Mutating a nanobody against a ChrR-like cupin protein

The target is a bacterial ChrR-like cupin domain-containing protein: MNEAIQRQTAEMPWRAFPDAPGVSYKTLRKHEGGGLSLLLRFAPGASYHPHRHPGGEEYFVLEGELDDLGRAWAKGSYLWHPPGSVHRPSSRAGAVVLVILPQAVELLAGGAGYDA

The starting nanobody, numbered sequentially and not by an antibody scheme: EVQLVESGGGVVQPGRSLRLSCAASGFTLSDWRMHWVRQAPGKGLEWIGWIDELFIIWYNPSLKSLVTISRDDSTNTLYLQMNSLRAEDTAIYYCARSDPGKGPYDMDYWGKGTLVTVSS

Predicted structure:
């Protein structure tokens, strides 16, 4: 397949993470080989769980501020986390972030266990 | 029709490795949270871990060093790799799915299971 992928993201619904209250996402593209492009939204005061990026992570802050690496990153910030990086992002003010992952994240804590 | 079919079980010696497969049909596996769960003889269900639609993986902390969950989206197949198997790993192993946009305990389809027996 050699077609461009197009998304009008304002028309897509946000999906909640069941394990992370206040964090939601829109999946823009699943890459061949298991990577992802997505939008993340943090409600004010929300955080995501500690996790490792085996393939690294790029992100761009589209709205608000993302708290990461001990500081707040405002709209217009670009960050690249190299392969093997560990972090726990949060947002006091709320944020929307474009995220590109060459490989899926590895959660280090906070995943929901399941009782059968 | 949604179906989940586990395979790869059997008798294996302690210390060996084994890979289980879960073939999914009737849905796109990578759009769902997929789980591995096991039930040892006479015991309740023990959740092993999940991989979700964002390819995030989470394991039962007590089993993390034993297992690796993966999936092949081109064949719509979920895998469980188990290493350094011990007799207490004898169980029926199930795959199951849940909707990632709903509560964490809402698994709606289960496979029929595959038996793994670890015996010398």
């Amino acid at each position: 397949m050699n077609e461009a992928i197009q998304r009008q993201t304002a028309e897509m619904p946000w999906r909640a993470f069941p394990d992370a209250p206040g964090v939601s996402y829109k999946t823009l593209r699943k890459h061949e080989g298991g990577g992802l492009s997505l939008l993340l939204r943090f409600a004010p005061g929300a955080s995501y769980h500690p996790h490792r990026h085996p393939g690294g992570e790029e992100y761009f802050v589209l709205e608000g501020e993302l708290d990461d690496l001990g500081r707040a990153w405002a709209k217009g910030s670009y960050l690249w986390h190299p392969p093997g990086s560990v972090h726990r992002p949060s947002s006091r003010a709320g944020a929307v972030v474009l995220v590109i992952l060459p490989q899926a994240v590895e959660l280090l804590a906070g995943g929901a266990g399941y009782d059968a | 029709e949604v179906q989940l079919v586990e395979s790869g079980g059997g008798v294996v010696q302690p210390g060996r490795s084994l890979r289980l497969s879960c073939a999914a049909s009737g849905f796109t596996l990578s759009d769902w949270r997929m789980h591995w769960v096991r039930q040892a003889p006479g015991k309740g269900l023990e959740w092993i871990g999940w991989i979700d639609e964002l390819f995030i993986i989470w394991y039962n902390p007590s089993l993390k060093s034993l297992v690796t969950i993966s999936r092949d989206d081109s064949t719509n197949t979920l895998y469980l790799q188990m290493n350094s198997l011990r007799a207490e790993d004898t169980a029926i192993y199930y795959c199951a799915r849940s909707d990632p946009g709903k509560g964490p305990y809402d698994m709606d389809y289960w496979g029929k299971g595959t038996l793994v027996t670890v015996s010398s």

All structures and binding outcomes here are computed predictions, and none has been checked by experiment.

Consider tyrosine in place of the nanobody's Phe55 and proline in place of Trp58, a pair predicted to worsen binding. Both lie in CDR2, the second binding loop. Neither this variant nor the start docks reliably, so contacts cannot explain the difference. The start remains the working design.

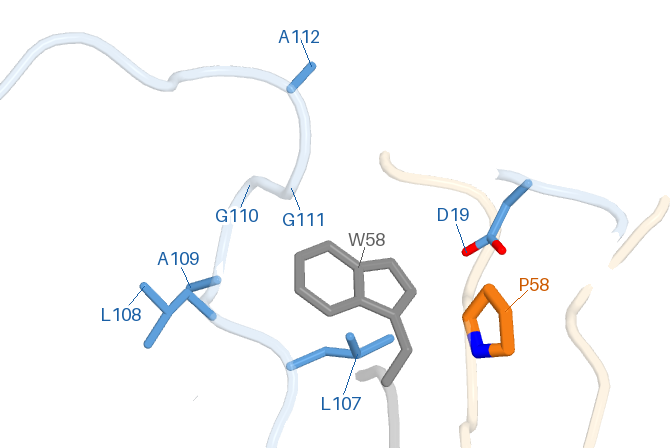
Proline in place of Trp58 near target Asp19 and Leu107 to Ala112, with the old side chain gray, the new one orange and the target's residues blue. These views use one predicted model apiece and draw its polar contacts as dashes; some don't hold up in repeat predictions, and the text doesn't count them.

If proline goes in place of Tyr105 in CDR3, predicted binding is better. The nanobody now settles into a defined position, although the proline makes no lasting target contact. It may act indirectly, by stiffening the loop or removing an awkward ring. The working design takes on Pro105.

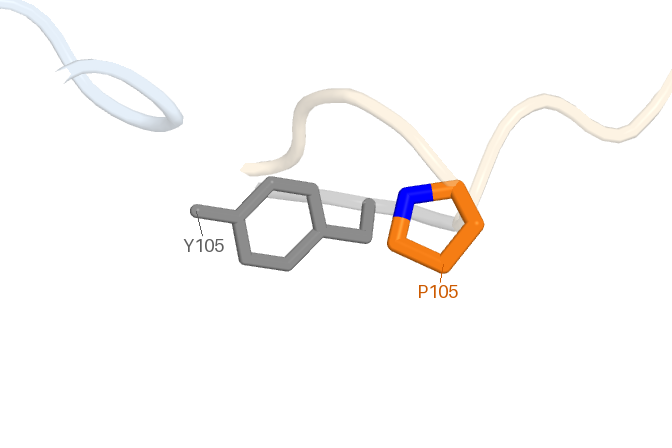
Proline in place of Tyr105, with the old binder laid onto the new pose and no target residue close enough to draw.

Next come isoleucine in place of Glu53 and leucine in place of Gly101, predicted to bind far more loosely than the working design. Glu53 in CDR2 grazes target Pro18, Tyr25, Lys30 and Leu36, while Gly101 in CDR3 brushes target Pro18, Asp19 and Ala112. With two greasy side chains in these partly polar surroundings, reliable docking disappears, though either could be responsible.

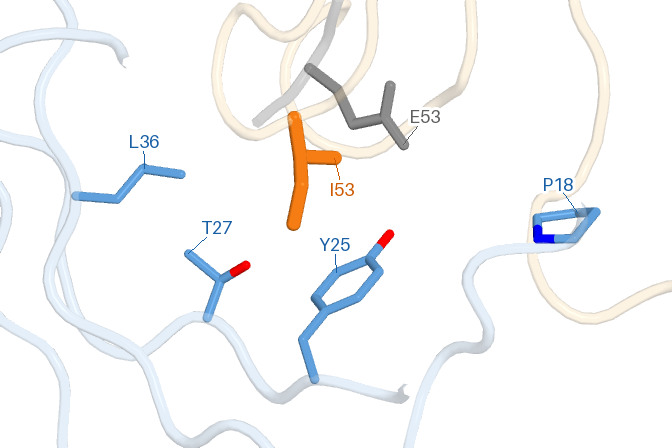
Isoleucine in place of Glu53, with target Pro18, Tyr25, Thr27 and Leu36.

Take glutamine in place of Phe55, which is expected to weaken binding sharply. The phenylalanine ring rests on target Gly34, Gly35 and Ala104, and its backbone hydrogen-bonds to that of target Val105. The variant has no dependable placement. Such small target residues probably offer a flat surface that a ring covers better than a flexible, polar amide.

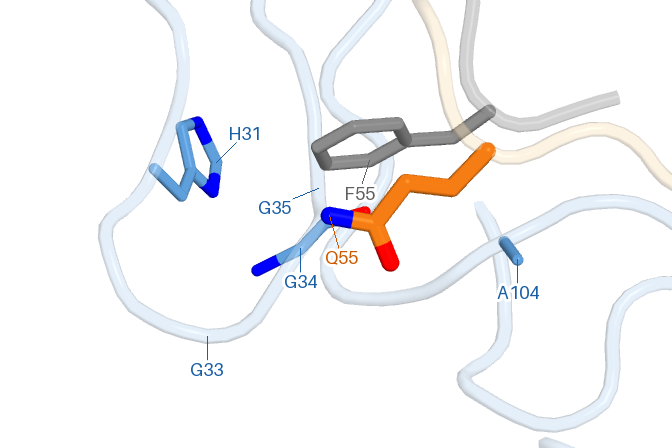
Glutamine in place of Phe55, overlaid on the earlier pose near target Gly34, Gly35 and Ala104.

If CDR2 carries methionine in place of Trp50 and glutamate in place of Ile57, modelled binding is far poorer. Trp50 lies against target Leu107 and Gly111 and hydrogen-bonds to the Ala112 backbone. Ile57 meets target Ala104 and pairs its backbone with Val105 and Leu107 on a target strand. The variant no longer docks convincingly, perhaps because methionine lacks the ring's hydrogen-bond donor, or because glutamate brings charge to a nonpolar contact.

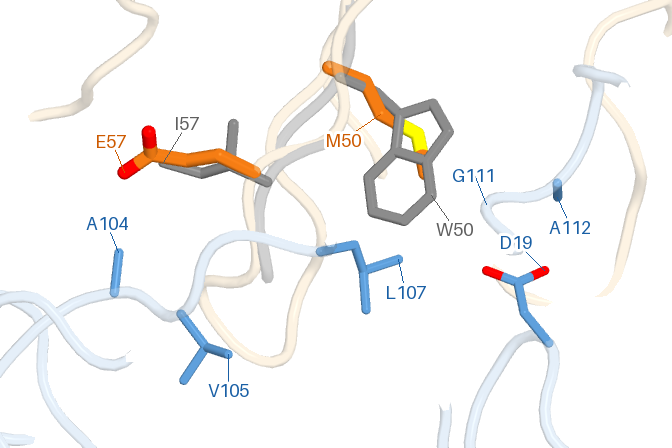
Methionine in place of Trp50 and glutamate in place of Ile57, overlaid on the earlier pose near target Ala104, Val105, Leu107, Gly111 and Ala112.

Now phenylalanine in place of Leu29 and aspartate in place of Gly101: the prediction is tighter binding. Position 29 in CDR1 stays clear of the target, while Asp101 forms a salt bridge with target Arg15. Elsewhere, Glu53 and Phe55 engage target Lys30 and Pro105 meets target Tyr114, but salt bridges from binder Asp31 and Arg33 to target Lys30 and Asp19 break. The credit cannot be divided, and both mutations are kept.

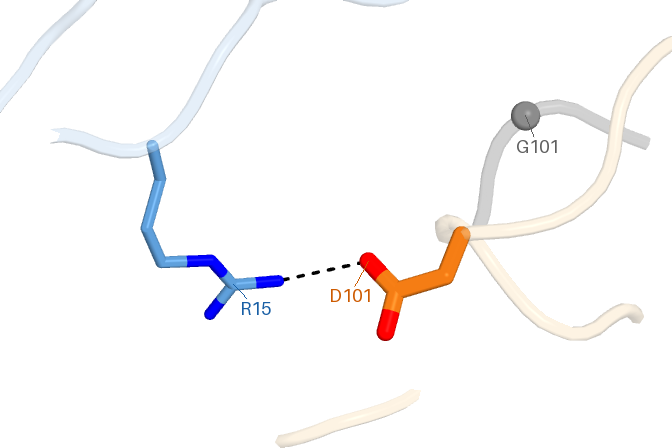
Aspartate in place of Gly101 beside target Arg15, with the old binder laid onto the new pose.

Consider aspartate in place of Leu54 and tryptophan in place of Tyr59, two CDR2 mutations predicted to worsen binding greatly. Leu54 sits in a hydrophobic patch of target Phe17, Tyr25 and Leu36, and Tyr59 leans on target Glu106. No reliable complex forms afterward. Burying a carboxylate in that patch is a plausible cause, though the bulkier ring may contribute.

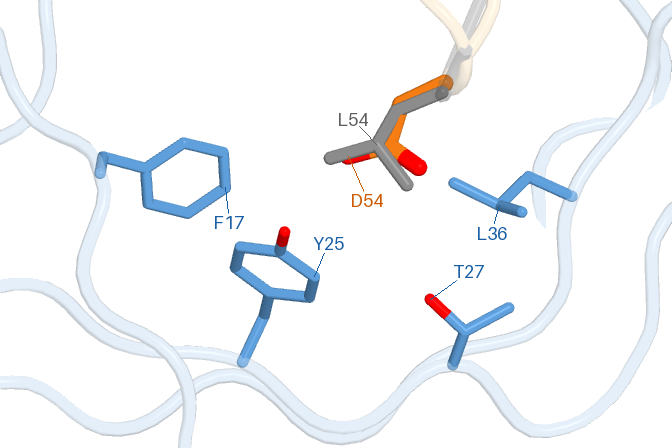
Aspartate in place of Leu54, overlaid on the earlier pose near target Phe17, Tyr25, Thr27 and Leu36.

If tryptophan goes in place of Gly103 in CDR3, binding is expected to be better. Glycine has no consistent partner here, whereas the large ring reaches target Pro18, Asp19, Gly111 and Ala112. Binder Trp47 and Trp58 also gain contact with target Gly113 and Ala112, as Pro105 leaves target Tyr114. Bridging two target loops may help, as may replacing a floppy glycine. Trp103 joins the working design.

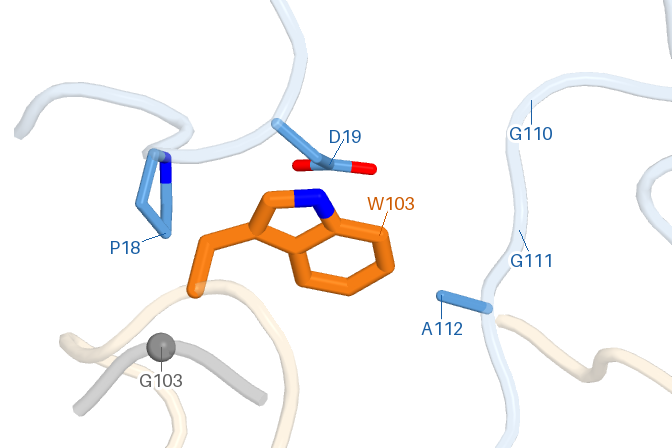
Tryptophan in place of Gly103, with target Pro18, Asp19 and Gly110 to Ala112.

Next are histidine in place of Glu53 and serine in place of Trp103, together predicted to bind more tightly. Like the glutamate, His53 hydrogen-bonds to target Tyr25 and has a backbone hydrogen bond to target Lys30. Serine only skims target Pro18 and Asp19, while Trp58 gains a hydrogen bond to the target's Gly111 backbone. These contacts do not fully explain the gain, but the ring at 103 appears dispensable alongside His53. Both mutations carry forward.

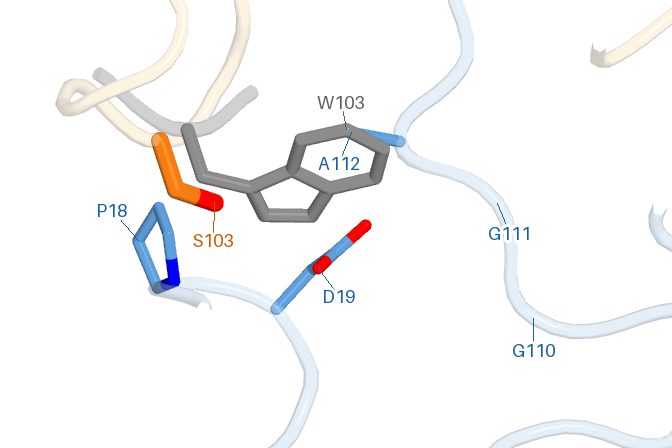
Serine in place of Trp103, with target Pro18, Asp19 and Gly110 to Ala112.

Take glutamate in place of Ser30 and tryptophan in place of Arg33, both in CDR1, which are computed to weaken binding severely. Ser30 has a backbone hydrogen bond to target Lys30, and Arg33 just reaches target Ala112. The variant loses its defined position, which is more than those modest contacts readily explain.

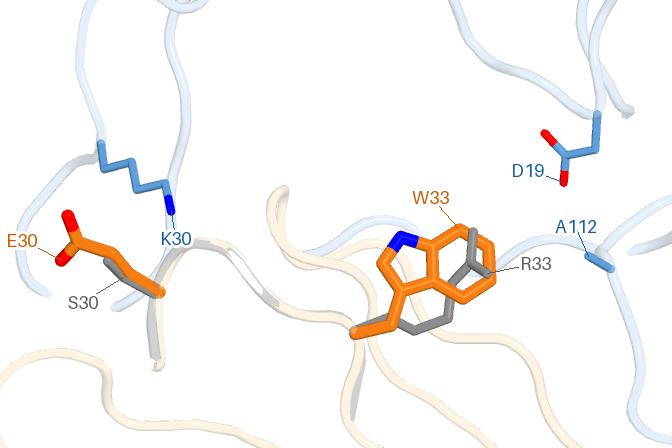
Glutamate in place of Ser30 and tryptophan in place of Arg33, overlaid on the earlier pose near target Asp19, Lys30 and Ala112.

If glycine goes in place of Ser30 and glutamate in place of Lys102, predicted binding is comparable. Glycine retains the backbone hydrogen bond to target Lys30, and the charge reversal in CDR3 gives up only a glancing contact with target Pro18. Binder Pro61 picks up target Ala116, to no clear benefit. The working design stays as it is.

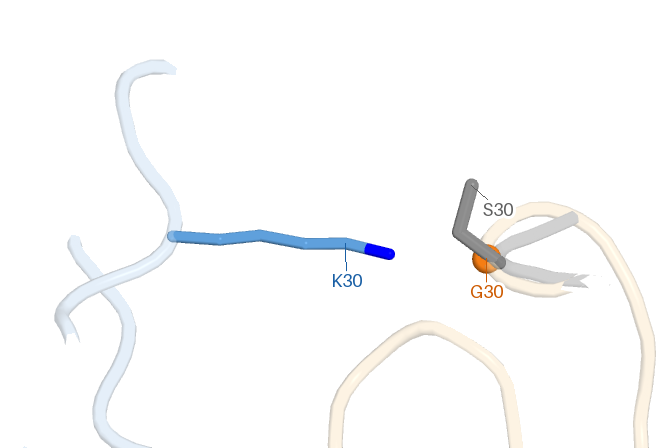
Glycine in place of Ser30, beside target Lys30.

Now aspartate in place of Ser103: its predicted binding is indistinguishable from the working design's. Aspartate sits against target Pro18, Asp19 and Ala112 more fully than serine does. Repulsion from the target's aspartate might offset that extra contact. Ser103 stays.

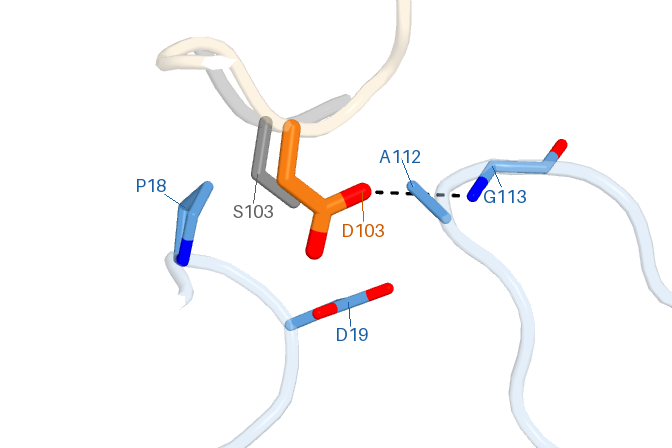
Aspartate in place of Ser103, with target Pro18, Asp19, Ala112 and Gly113.

Consider serine in place of Phe55 and methionine in place of Ile56, which are predicted to make binding much worse. Serine keeps the backbone bond to target Val105 but loses contact with target Lys30 and Gly35. Ile56 lies against target Phe17 and Leu107, and methionine trades Phe17 for target Tyr48 and Val105. The salt bridge from framework Asp73 to target Lys30 also goes. Together with the glutamine variant, this suggests that position 55 needs its ring, although methionine may share the blame.

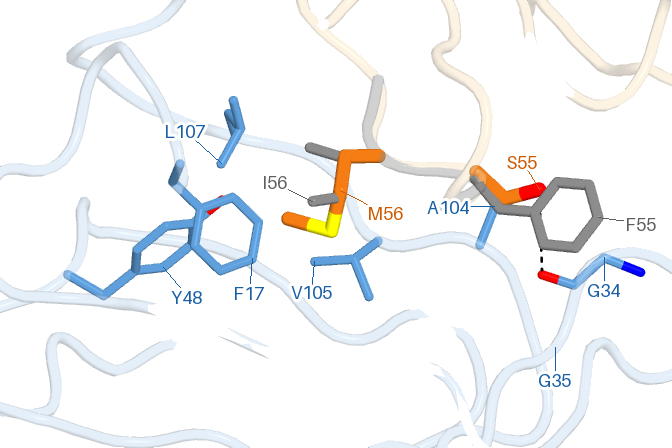
Serine in place of Phe55 and methionine in place of Ile56, with target Phe17, Gly34, Gly35, Tyr48, Ala104, Val105 and Leu107.

If phenylalanine goes in place of Ile57 and tryptophan in place of Pro105, expected binding is far poorer. Phe57 keeps the strand pairing and adds packing with target Val105 and Glu106. Where proline meets only target Ala112, Trp105 hydrogen-bonds to that residue's backbone and extends to target Gly113 and Tyr114. Binder Lys64 also gains a salt bridge to target Glu106. However, Trp50 and Trp58 lose their hydrogen bonds and Asp73 loses its salt bridge, so the added bulk seems to displace more valuable interactions.

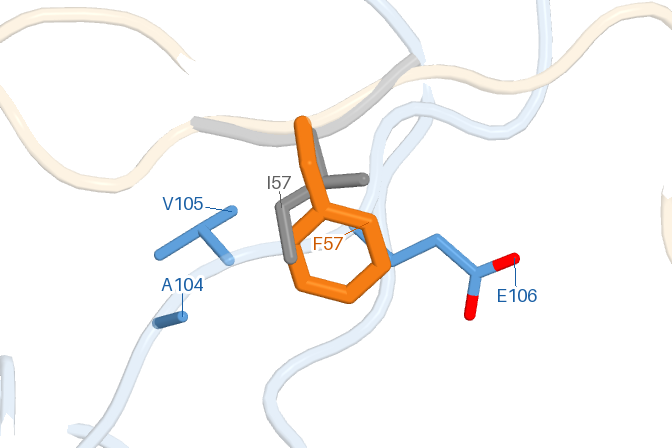
Phenylalanine in place of Ile57, with target Ala104, Val105 and Glu106.

Next come threonine in place of Trp58 and methionine in place of Asp101, modelled as binding far more loosely. Trp58 spans target Leu107, Leu108, Ala109 and Gly111, whereas threonine reaches only Gly111 and makes no hydrogen bond. Methionine swaps the salt bridge to target Arg15 for faint contact with target Ala16, Pro18 and Tyr25. Lys64 again finds target Glu106, but Trp50's hydrogen bond and Pro105's packing at target Ala112 vanish. Losing the broad ring is a likely cause, though it is not tested alone.

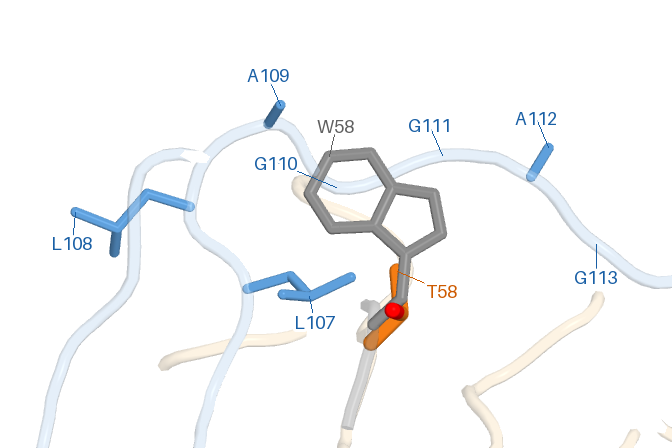
Threonine in place of Trp58, with target Leu107 to Gly113.

Take serine in place of Asp101, which is predicted to leave binding about the same. The salt bridge to target Arg15 gives way to a light touch on target Pro18. That bridge therefore seems to be worth little, as is common for charge pairs exposed to water, which points further toward Trp58 in the previous variant. The working design keeps Asp101.

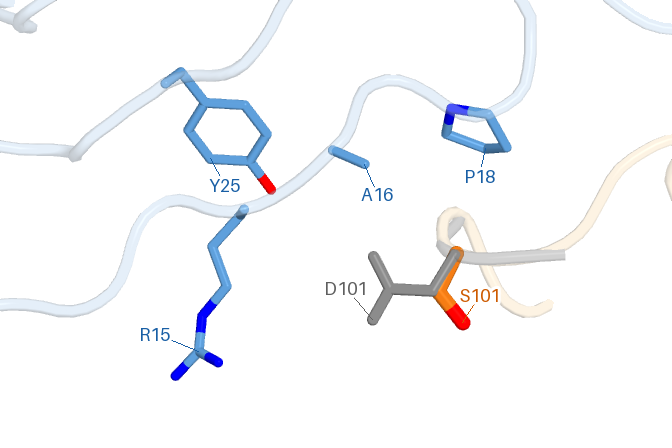
Serine in place of Asp101, with target Arg15, Ala16, Pro18 and Tyr25.

If aspartate goes in place of Ser30 and tryptophan in place of Pro100, computed binding is poorer. Asp30 preserves the backbone bond to target Lys30. In CDR3, proline's slight contact with target Pro18 is replaced by a ring against target Tyr25, and Asp101 loses its salt bridge. Since that bridge appears expendable, a change in loop shape may be the better explanation.

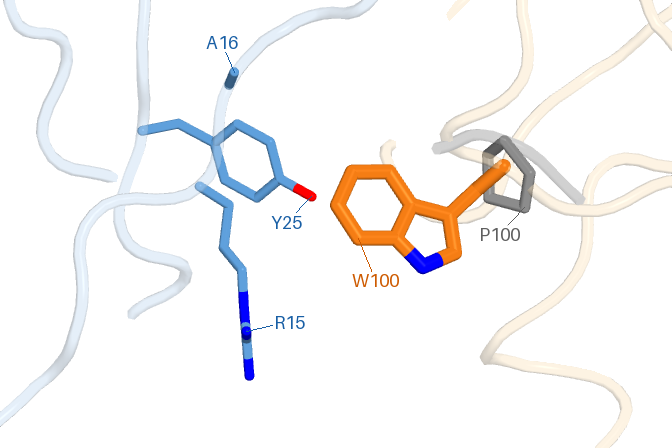
Tryptophan in place of Pro100, with target Arg15, Ala16 and Tyr25.

Now proline in place of Ser30: predicted binding is on a par with the working design's. The backbone hydrogen bond to target Lys30 survives, as it does with glycine and aspartate, so it seems not to need serine's side chain. The mutation is not kept.

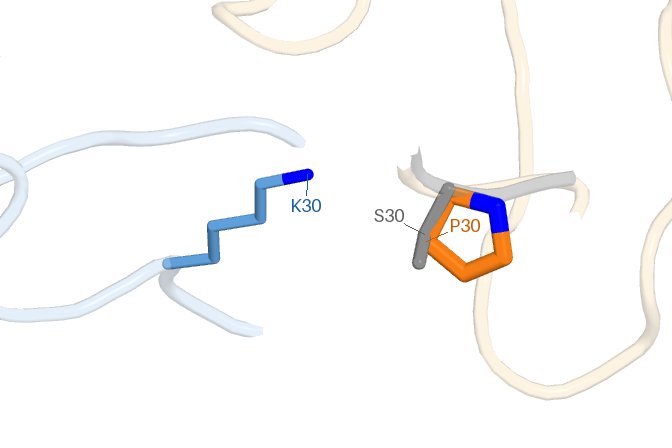
Proline in place of Ser30, beside target Lys30.

The best design overall differs from the start at Phe29, His53, Asp101, Ser103 and Pro105. It has a confidently modelled interface and is predicted to bind far better than the start.

Its sequence is: EVQLVESGGGVVQPGRSLRLSCAASGFTFSDWRMHWVRQAPGKGLEWIGWIDHLFIIWYNPSLKSLVTISRDDSTNTLYLQMNSLRAEDTAIYYCARSDPDKSPPDMDYWGKGTLVTVSS

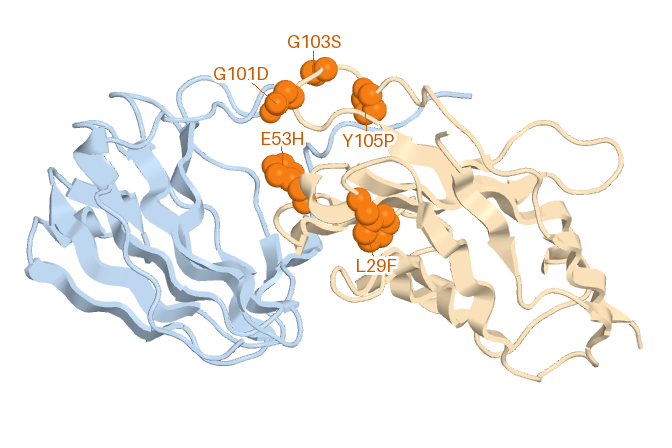
The whole final complex, with the target pale blue, the binder pale orange and the side chains that differ from the start as orange spheres.

The predictions favor a binder built around CDR2, with the backbones of Phe55 and Ile57 paired to the target strand from Val105 to Leu107. They favor aliphatic Leu54 and Ile56 around target Phe17, a flat ring at 55 over target Gly34 and Gly35, compact and nonpolar Ile57 at target Ala104, and Tyr59 against target Glu106. Tryptophans at 50 and 58 supply both packing and hydrogen bonds to the target loop at Gly111 and Ala112, while His53 offers target Tyr25 a polar partner.

In CDR3, the predictions favor proline at 105 and accept small polar residues, serine or aspartate, at 101 and 103. Position 30 tolerates glycine or proline. Much of the evidence comes from paired mutations, but it argues against putting charged or polar side chains into the hydrophobic part of CDR2, shrinking its rings, or adding bulk at 33, 57, 100 or 105 simply to touch more of the target.